How does a binder grip a surface crowded with negative charge? This site on a DUF4826 domain-containing protein from Caulobacteraceae mixes glutamates and aspartates with nonpolar patches and occasional arginines. Covering such charges costs them their water, so a binder, here a nanobody, must offer suitable partners in exchange.

Target: MTDQDEEAWCDARRSEVVEYLDRASLHHGEIGEWPAWHIAPYVSLWAIESVIAPGSVGWWALCGDLPTDYCAANDCRSPREAVAKIARTWLKSVAETAPDDTTLQGLGLDASLGPMLTSRANALLDWERDPAIWAEDR

Starting nanobody: QVKLEESGGGLVQAGGSLRLSCAASGRTRRINRMGWFRQTPGKERELVAAIRWRRDTTHYADSVKGRFTISRDNAKSTVYLQMNSLKPEDTAVYYCAAFSLDSGQDYWGPGTQVTVSS

Predicted structure:
Amino acid sequence: MTDQDEEAWCDARRSEVVEYLDRASLHHGEIGEWPAWHIAPYVSLWAIESVIAPGSVGWWALCGDLPTDYCAANDCRSPREAVAKIARTWLKSVAETAPDDTTLQGLGLDASLGPMLTSRANALLDWERDPAIWAEDR
Amino acid sequence: QVKLEESGGGLVQAGGSLRLSCAASGRTRRINRMGWFRQTPGKERELVAAIRWRRDTTHYADSVKGRFTISRDNAKSTVYLQMNSLKPEDTAVYYCAAFSLDSGQDYWGPGTQVTVSS
Repeated sequence: MTDQDEEAWCDARRSEVVEYLDRASLHHGEIGEWPAWHIAPYVSLWAIESVIAPGSVGWWALCGDLPTDYCAANDCRSPREAVAKIARTWLKSVAETAPDDTTLQGLGLDASLGPMLTSRANALLDWERDPAIWAEDR
Repeated sequence: QVKLEESGGGLVQAGGSLRLSCAASGRTRRINRMGWFRQTPGKERELVAAIRWRRDTTHYADSVKGRFTISRDNAKSTVYLQMNSLKPEDTAVYYCAAFSLDSGQDYWGPGTQVTVSS
């Protein structure tokens, strides 16, 4: 992927985060100008500024080839923690929705999407566990 | 890690103009805001002008409104301060600063001297 392709991909993800937060009616400050962490074309994680504590991250938002979601920064002090928290929340949600249930059921998703959500959560946890992914010069 | 380097300072007569430049290097894509501060000996640094890195939002200290203009060139990772109608009280060391939300880090340049003679 060229630098221009990466920039375009990241810009598109940022726009999706903007639209997502607007639909969620989240009251927030600035959104990071670049992902705090990303692996194009799969996943990006974005710092969302707190309105109560300007200059501080209030939330982390996840966007990419996976459902858009966020977590509060109080529960996740770093991008690495946020990725793990969101992934574990997805796995818990799939388990609580009775994974062997054949009826349609929403996490905003029907039950047939449980395997996809599990697959994406496991990919996130694989990345989270890999120290090379989180090296500062990456 | 962001490194900032100012240039364009110097000696100028009252009523004159200078243009300061601040080149940023390193993880510049993460910068949310950049700005200029100034400091005279024995005083605290004061904000002069600020600009959001990828947006058209600017802010100016009252003492420089209408005389100074902040601008950016994202392709060159550079911020400018056009200083017109300079006064002796504008004499100071001018510092470039950048802020990145995801790290909560402030980054500072070494500063450049501006001296306005009467």

All structures and binding outcomes here come from a prediction model, not from measurement. Residues are numbered sequentially along each chain, without an antibody numbering scheme. Each candidate is made from and compared with the reference, the best design so far.

## Candidate 1

What does Arg54Leu do in the nanobody's CDR2?

Result: A large predicted loss, so the starting design remains the reference. Arg54 forms salt bridges with the target's Glu7 and Asp11 and rests against Glu33. With leucine, the model cannot place the nanobody reliably, plausibly because a hydrocarbon side chain offers these acids no compensating charge.

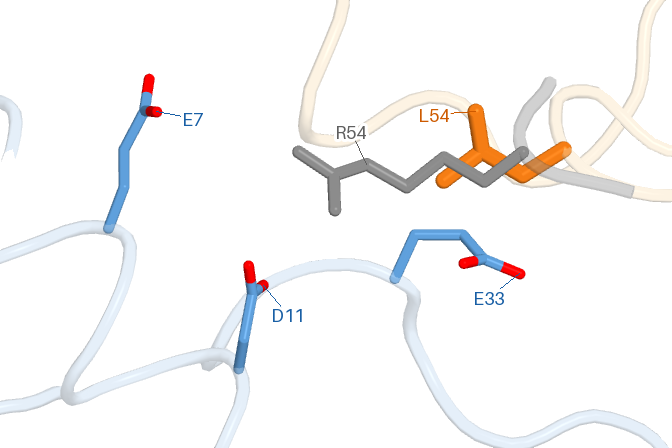
Arg54Leu beside the target's Glu7, Asp11 and Glu33, with the old side chain gray, the new one orange and target residues blue. Dashes in these pictures mark polar contacts in a single prediction; the text follows the consensus of the predictions, so the two can differ.

## Candidate 2

How does Arg29Ser+Asp102His, spanning CDR1 and CDR3, fare?

Result: It is computed to be strongly unfavorable and is dropped. In the reference, Arg29 pairs with the target's Glu6 and lies against Trp34, while Asp102 touches the target's Ala36. No dependable binding geometry emerges after the edits. Serine lacks arginine's reach and charge, and histidine adds bulk, so either could be responsible.

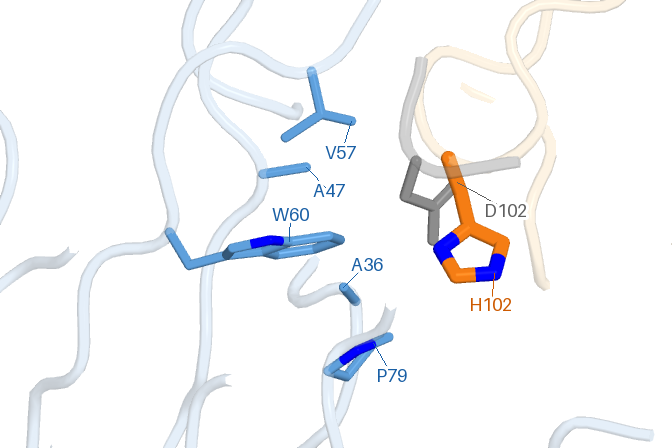
Asp102His with the target's Ala36, Ala47, Val57 and Trp60.

## Candidate 3

What happens with Arg54Pro+Leu101Trp?

Result: This candidate is far less likely to bind, by the model, and is discarded. Position 54 again loses its charge, while CDR3's Leu101, which nestles against the target's Ala47, Ile48, Glu49 and Val57, becomes much larger. The resulting complex is too uncertain to interpret. Losing Arg54 may suffice, so this says little about tryptophan alone.

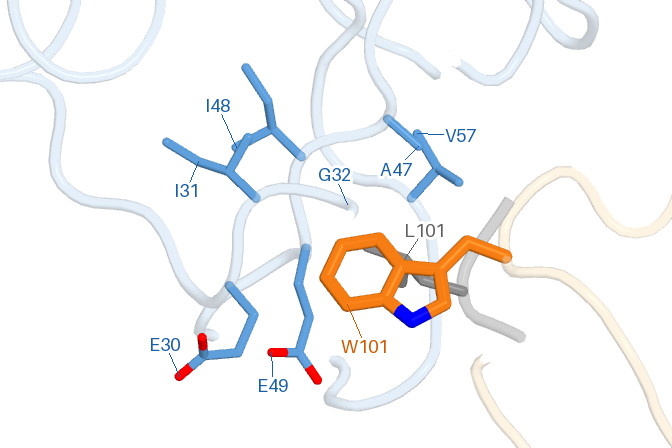
Leu101Trp near the target's Ala47, Ile48, Glu49 and Val57.

## Candidate 4

What follows from Asn32Asp+Arg33Lys in CDR1?

Result: The pair is predicted to be tolerated, with no clear gain, and the reference stands. Where Asn32 only grazes the target, Asp32 hydrogen-bonds to the backbone of its Glu33. The nanobody's Arg33 bridges to the target's Glu30 and Glu49, but lysine keeps only Glu30. CDR2 picks up contacts while the nanobody's Arg30 sheds some, so gains and losses may cancel.

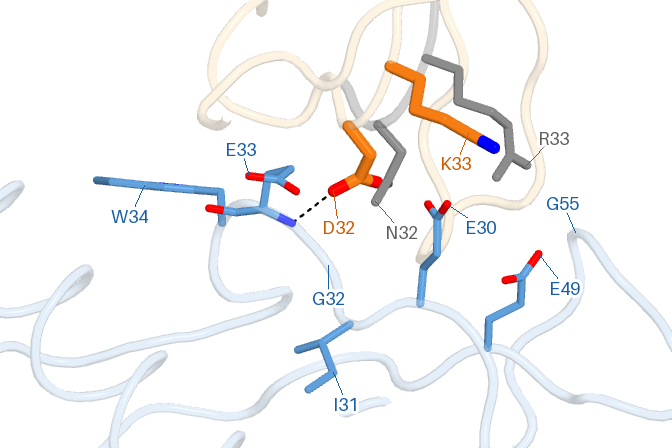
Asn32Asp+Arg33Lys with the target's Glu30, Glu33 and Glu49.

## Candidate 5

How does CDR3 respond to Phe99Asp+Gly104Asn?

Result: The edits are predicted to be severely damaging and are not kept. Phe99 lies against the target's Gly55, which Gly104 only brushes, and the edited nanobody has no trustworthy placement. An aromatic ring can cover the backbone exposed at a glycine, whereas aspartate prefers water. That may explain the loss, although Asn104 could contribute.

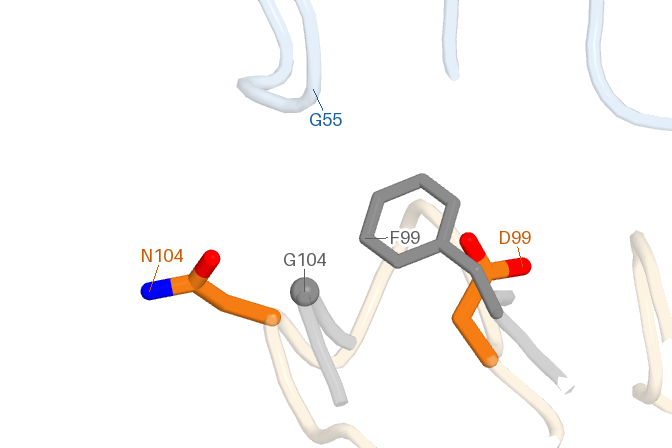
Phe99Asp+Gly104Asn beside the target's Gly55.

## Candidate 6

What comes of Asn32Asp+Ser100Arg?

Result: A predicted gain makes this the new reference. Asp32 again hydrogen-bonds to the target's Glu33 backbone and now rests against Gly32. Position 100 in CDR3 makes no lasting contact as either serine or arginine. Elsewhere, the nanobody's Arg52, Arg54 and Asp102 gain packing against the target's Glu33, Trp34 and Trp60, respectively, while Arg30 leaves Trp34. Arg100 may offset the added negative charge, but neither edit is tested alone.

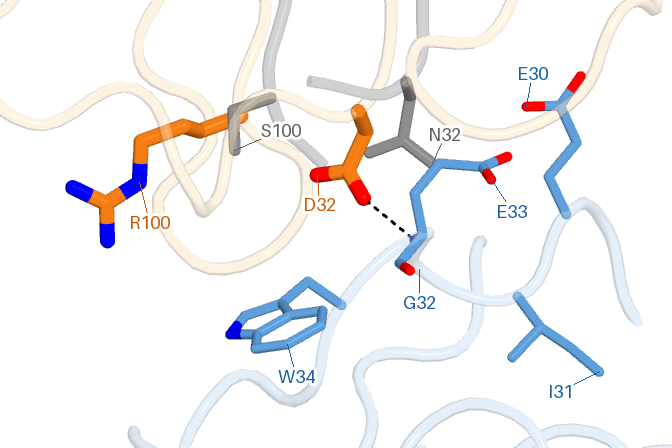
Asn32Asp+Ser100Arg with the target's Gly32, Glu33 and Trp34.

## Candidate 7

What does Asp102Thr change in CDR3?

Result: The nanobody is predicted to bind more weakly, so Asp102 stays. Threonine touches the target's Ala36 and Trp60 just as aspartate does, though the nanobody's Arg52 loses its packing against the target's Glu33. The contacts at position 102 itself do not explain the decline.

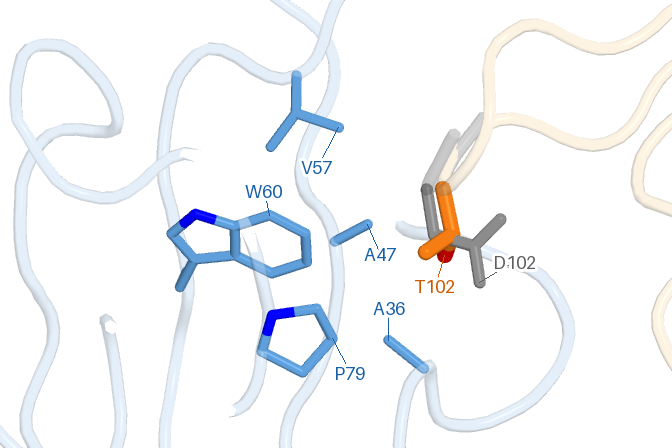
Asp102Thr near the target's Ala36 and Trp60.

## Candidate 8

Where does Arg30Ser+Asp102Ala leave the design?

Result: Predicted binding is essentially unchanged, and the reference is retained. CDR1's Arg30 lies against the target's Ala36 and hydrogen-bonds to its backbone, whereas serine merely skims Trp34. Ala102 preserves the contacts with the target's Ala36 and Trp60. Neither original charge appears essential when both go together, and threonine's poorer showing may reflect its branched shape.

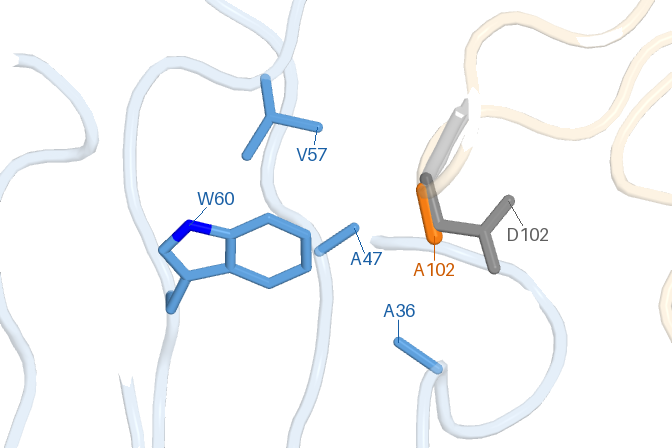
Asp102Ala with the target's Ala36, Ala47, Val57 and Trp60.

## Candidate 9

What is the effect of Ile31Leu+Ser103Leu?

Result: The combination is computed to be favorable and becomes the reference. Position 31 in CDR1 scarcely reaches the target's Glu33 before or after, and position 103 in CDR3 has no persistent contact. However, the backbones of the nanobody's Arg54 and Arg55 now hydrogen-bond to Glu33, while its Arg27 loses a hydrogen bond to the target's Asp137 backbone. The benefit may come from altered loop positioning and cannot be assigned to either edit.

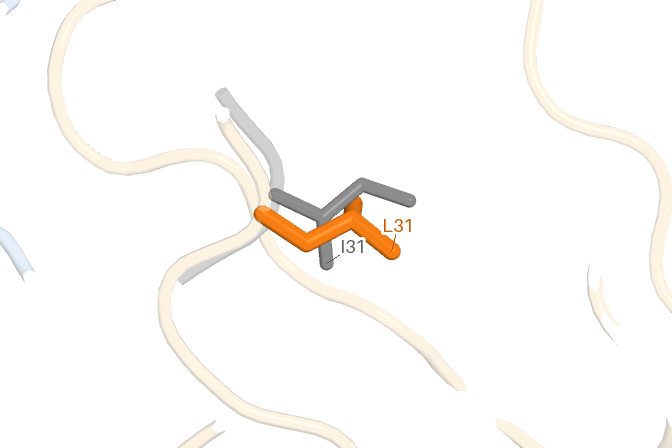
Ile31Leu, with no target residue close enough to be drawn.

## Candidate 10

How does Arg55Gly in CDR2 compare?

Result: It is predicted to be damaging, and Arg55 is kept. This arginine sits against the target's like-charged Arg14, but also holds Glu33 through a salt bridge and a backbone hydrogen bond. Glycine hardly contacts Glu33, and the neighboring Arg54 loses its backbone bond too. The attraction, perhaps helped by a backbone stiffer than glycine's, seems to outweigh the repulsion.

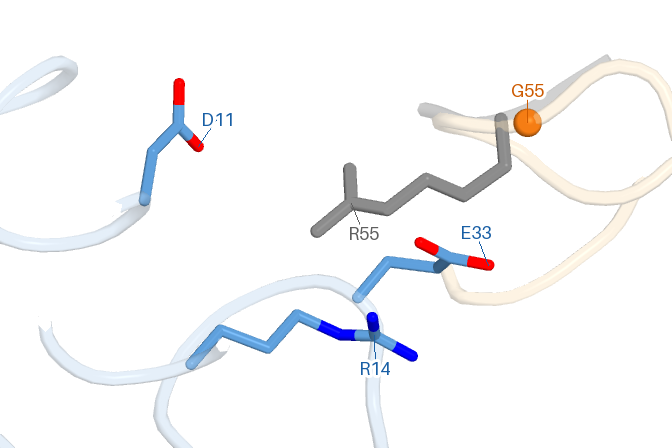
Arg55Gly with the target's Asp11, Arg14 and Glu33.

## Candidate 11

What about Arg27Gln+Arg52Gln?

Result: The model finds the candidate about as likely to bind as the reference, which stays. Position 27 remains at the fringe, near the target's Glu136 and Asp137. In CDR2, Gln52 replaces arginine's salt bridge to the target's Glu30 with a hydrogen bond, still lies against Glu33, and removes a positive charge near Arg14. Less repulsion may balance less attraction.

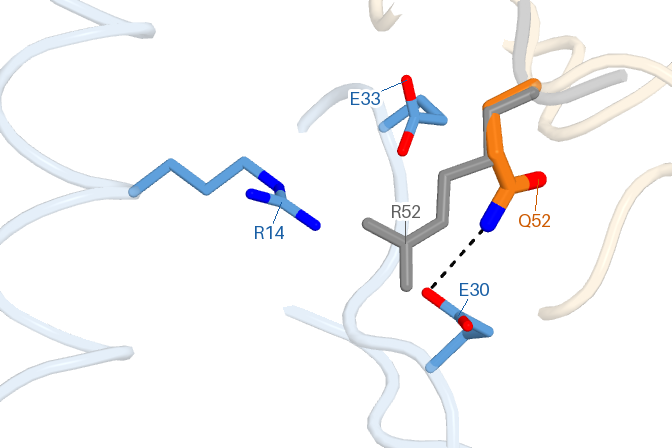
Arg52Gln among the target's Arg14, Glu30 and Glu33.

## Candidate 12

What does Arg27Met+Gly104Val bring?

Result: The model predicts a loss, and neither edit is carried forward. Arg27 brushes the target's Glu136, Asp137 and Arg138, while methionine brushes only Asp137. Val104 extends glycine's faint contact with the target's Gly55 to Ser56 and Val57 without packing firmly. Valine may add bulk for little return, though its effect cannot be separated from methionine's.

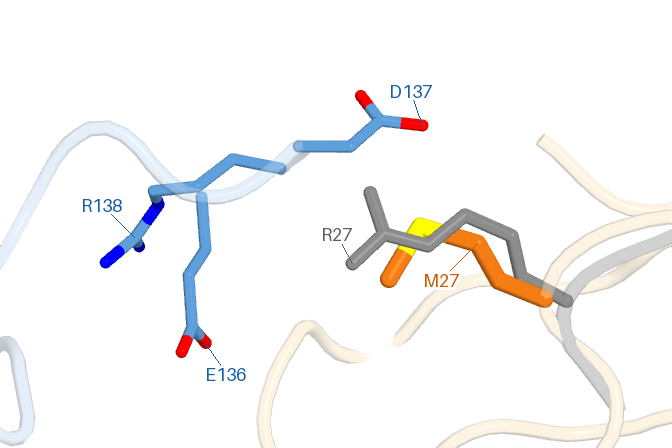
Arg27Met near the target's Glu136, Asp137 and Arg138.

## Candidate 13

How does Gly104Thr fare on its own?

Result: It is computed to be unfavorable, leaving the reference unchanged. Like valine, threonine only grazes the target's Gly55, Ser56 and Val57, and here the nanobody's Leu101 also loses contact with the target's Ile48. Both side chains branch next to the backbone, which may disturb CDR3 without providing a useful interaction.

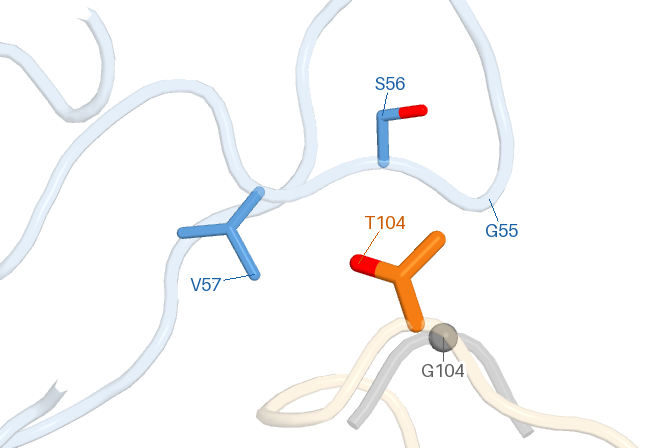
Gly104Thr beside the target's Gly55, Ser56 and Val57.

## Candidate 14

What happens with Arg29Phe+Leu101Phe?

Result: Binding is predicted to be much weaker, and the candidate is set aside. The edits replace Arg29, partner to the target's Glu6 and Trp34, and enlarge Leu101 in its niche by the target's Ala47 and Val57. The model settles on no reliable arrangement. A lost salt bridge or crowding could each be the cause.

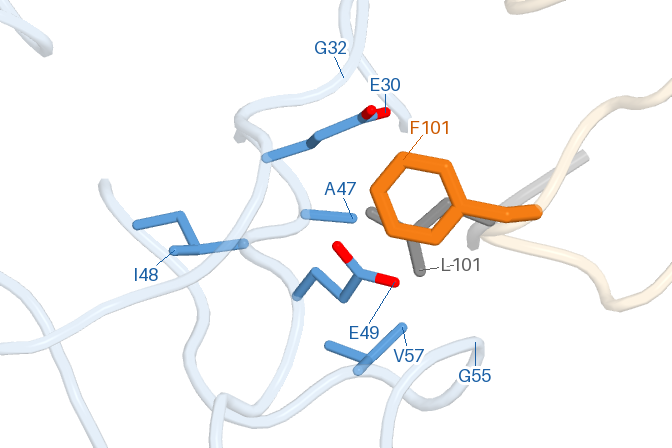
Leu101Phe with the target's Ala47, Ile48, Glu49 and Val57.

## Candidate 15

What does Gly104Glu do?

Result: It is predicted to be advantageous and becomes the reference. Where glycine only skims the target's Gly55, glutamate lies against Ser56, hydrogen-bonds to the Val57 backbone and forms a salt bridge with Arg77. Its longer, flexible side chain apparently reaches polar partners that valine and threonine cannot engage.

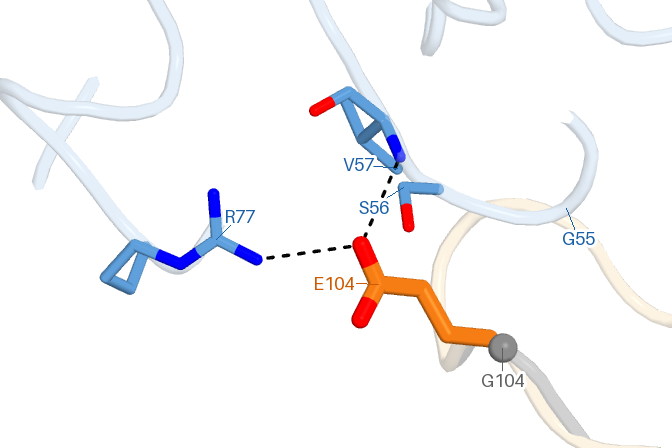
Gly104Glu with the target's Ser56, Val57 and Arg77.

## What the predictions favor

The best design overall is candidate 15, carrying Ile31Leu+Asn32Asp+Ser100Arg+Ser103Leu+Gly104Glu. It has a confidently modelled interface and is predicted to bind far more tightly than the starting nanobody.

Final nanobody: QVKLEESGGGLVQAGGSLRLSCAASGRTRRLDRMGWFRQTPGKERELVAAIRWRRDTTHYADSVKGRFTISRDNAKSTVYLQMNSLKPEDTAVYYCAAFRLDLEQDYWGPGTQVTVSS

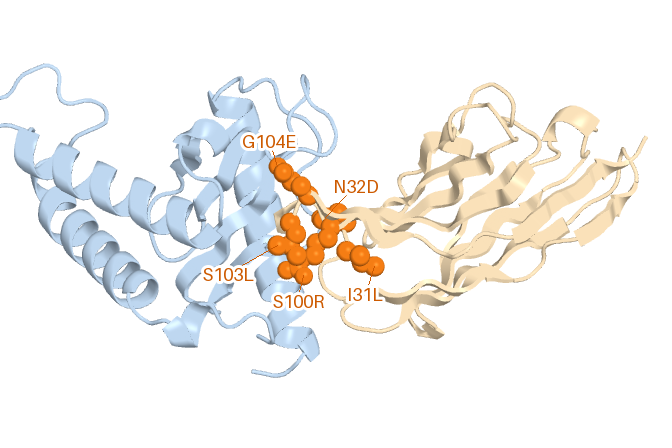
The whole final complex, with the target pale blue, the nanobody pale orange and side chains that differ from the start as orange spheres.

The predictions favor charges matched to their local partners. Single edits support the nanobody's Arg54 by the target's Glu7 and Glu33, Arg55 against Glu33, and Glu104 reaching the target's Arg77. Paired edits suggest, less directly, keeping Arg29 for the target's Glu6 and Trp34, aromatic Phe99 over Gly55, and medium-sized, nonpolar Leu101 by Ala47 and Val57.

The nanobody's Arg33 pairs with the target's Glu30 and Glu49, and Asp32 binds the Glu33 backbone. Leu31, Arg100 and Leu103 accompany predicted gains without a clear direct role. Nanobody positions 27, 30 and 52 accept neutral polar residues, and 102 accepts alanine, in the combinations tried.

The predictions argue against removing the arginines at nanobody positions 54 and 55 or placing short, branched side chains at 102 or 104. With less certainty, they also discourage replacing Arg29, an acid at 99 and aromatic rings at 101.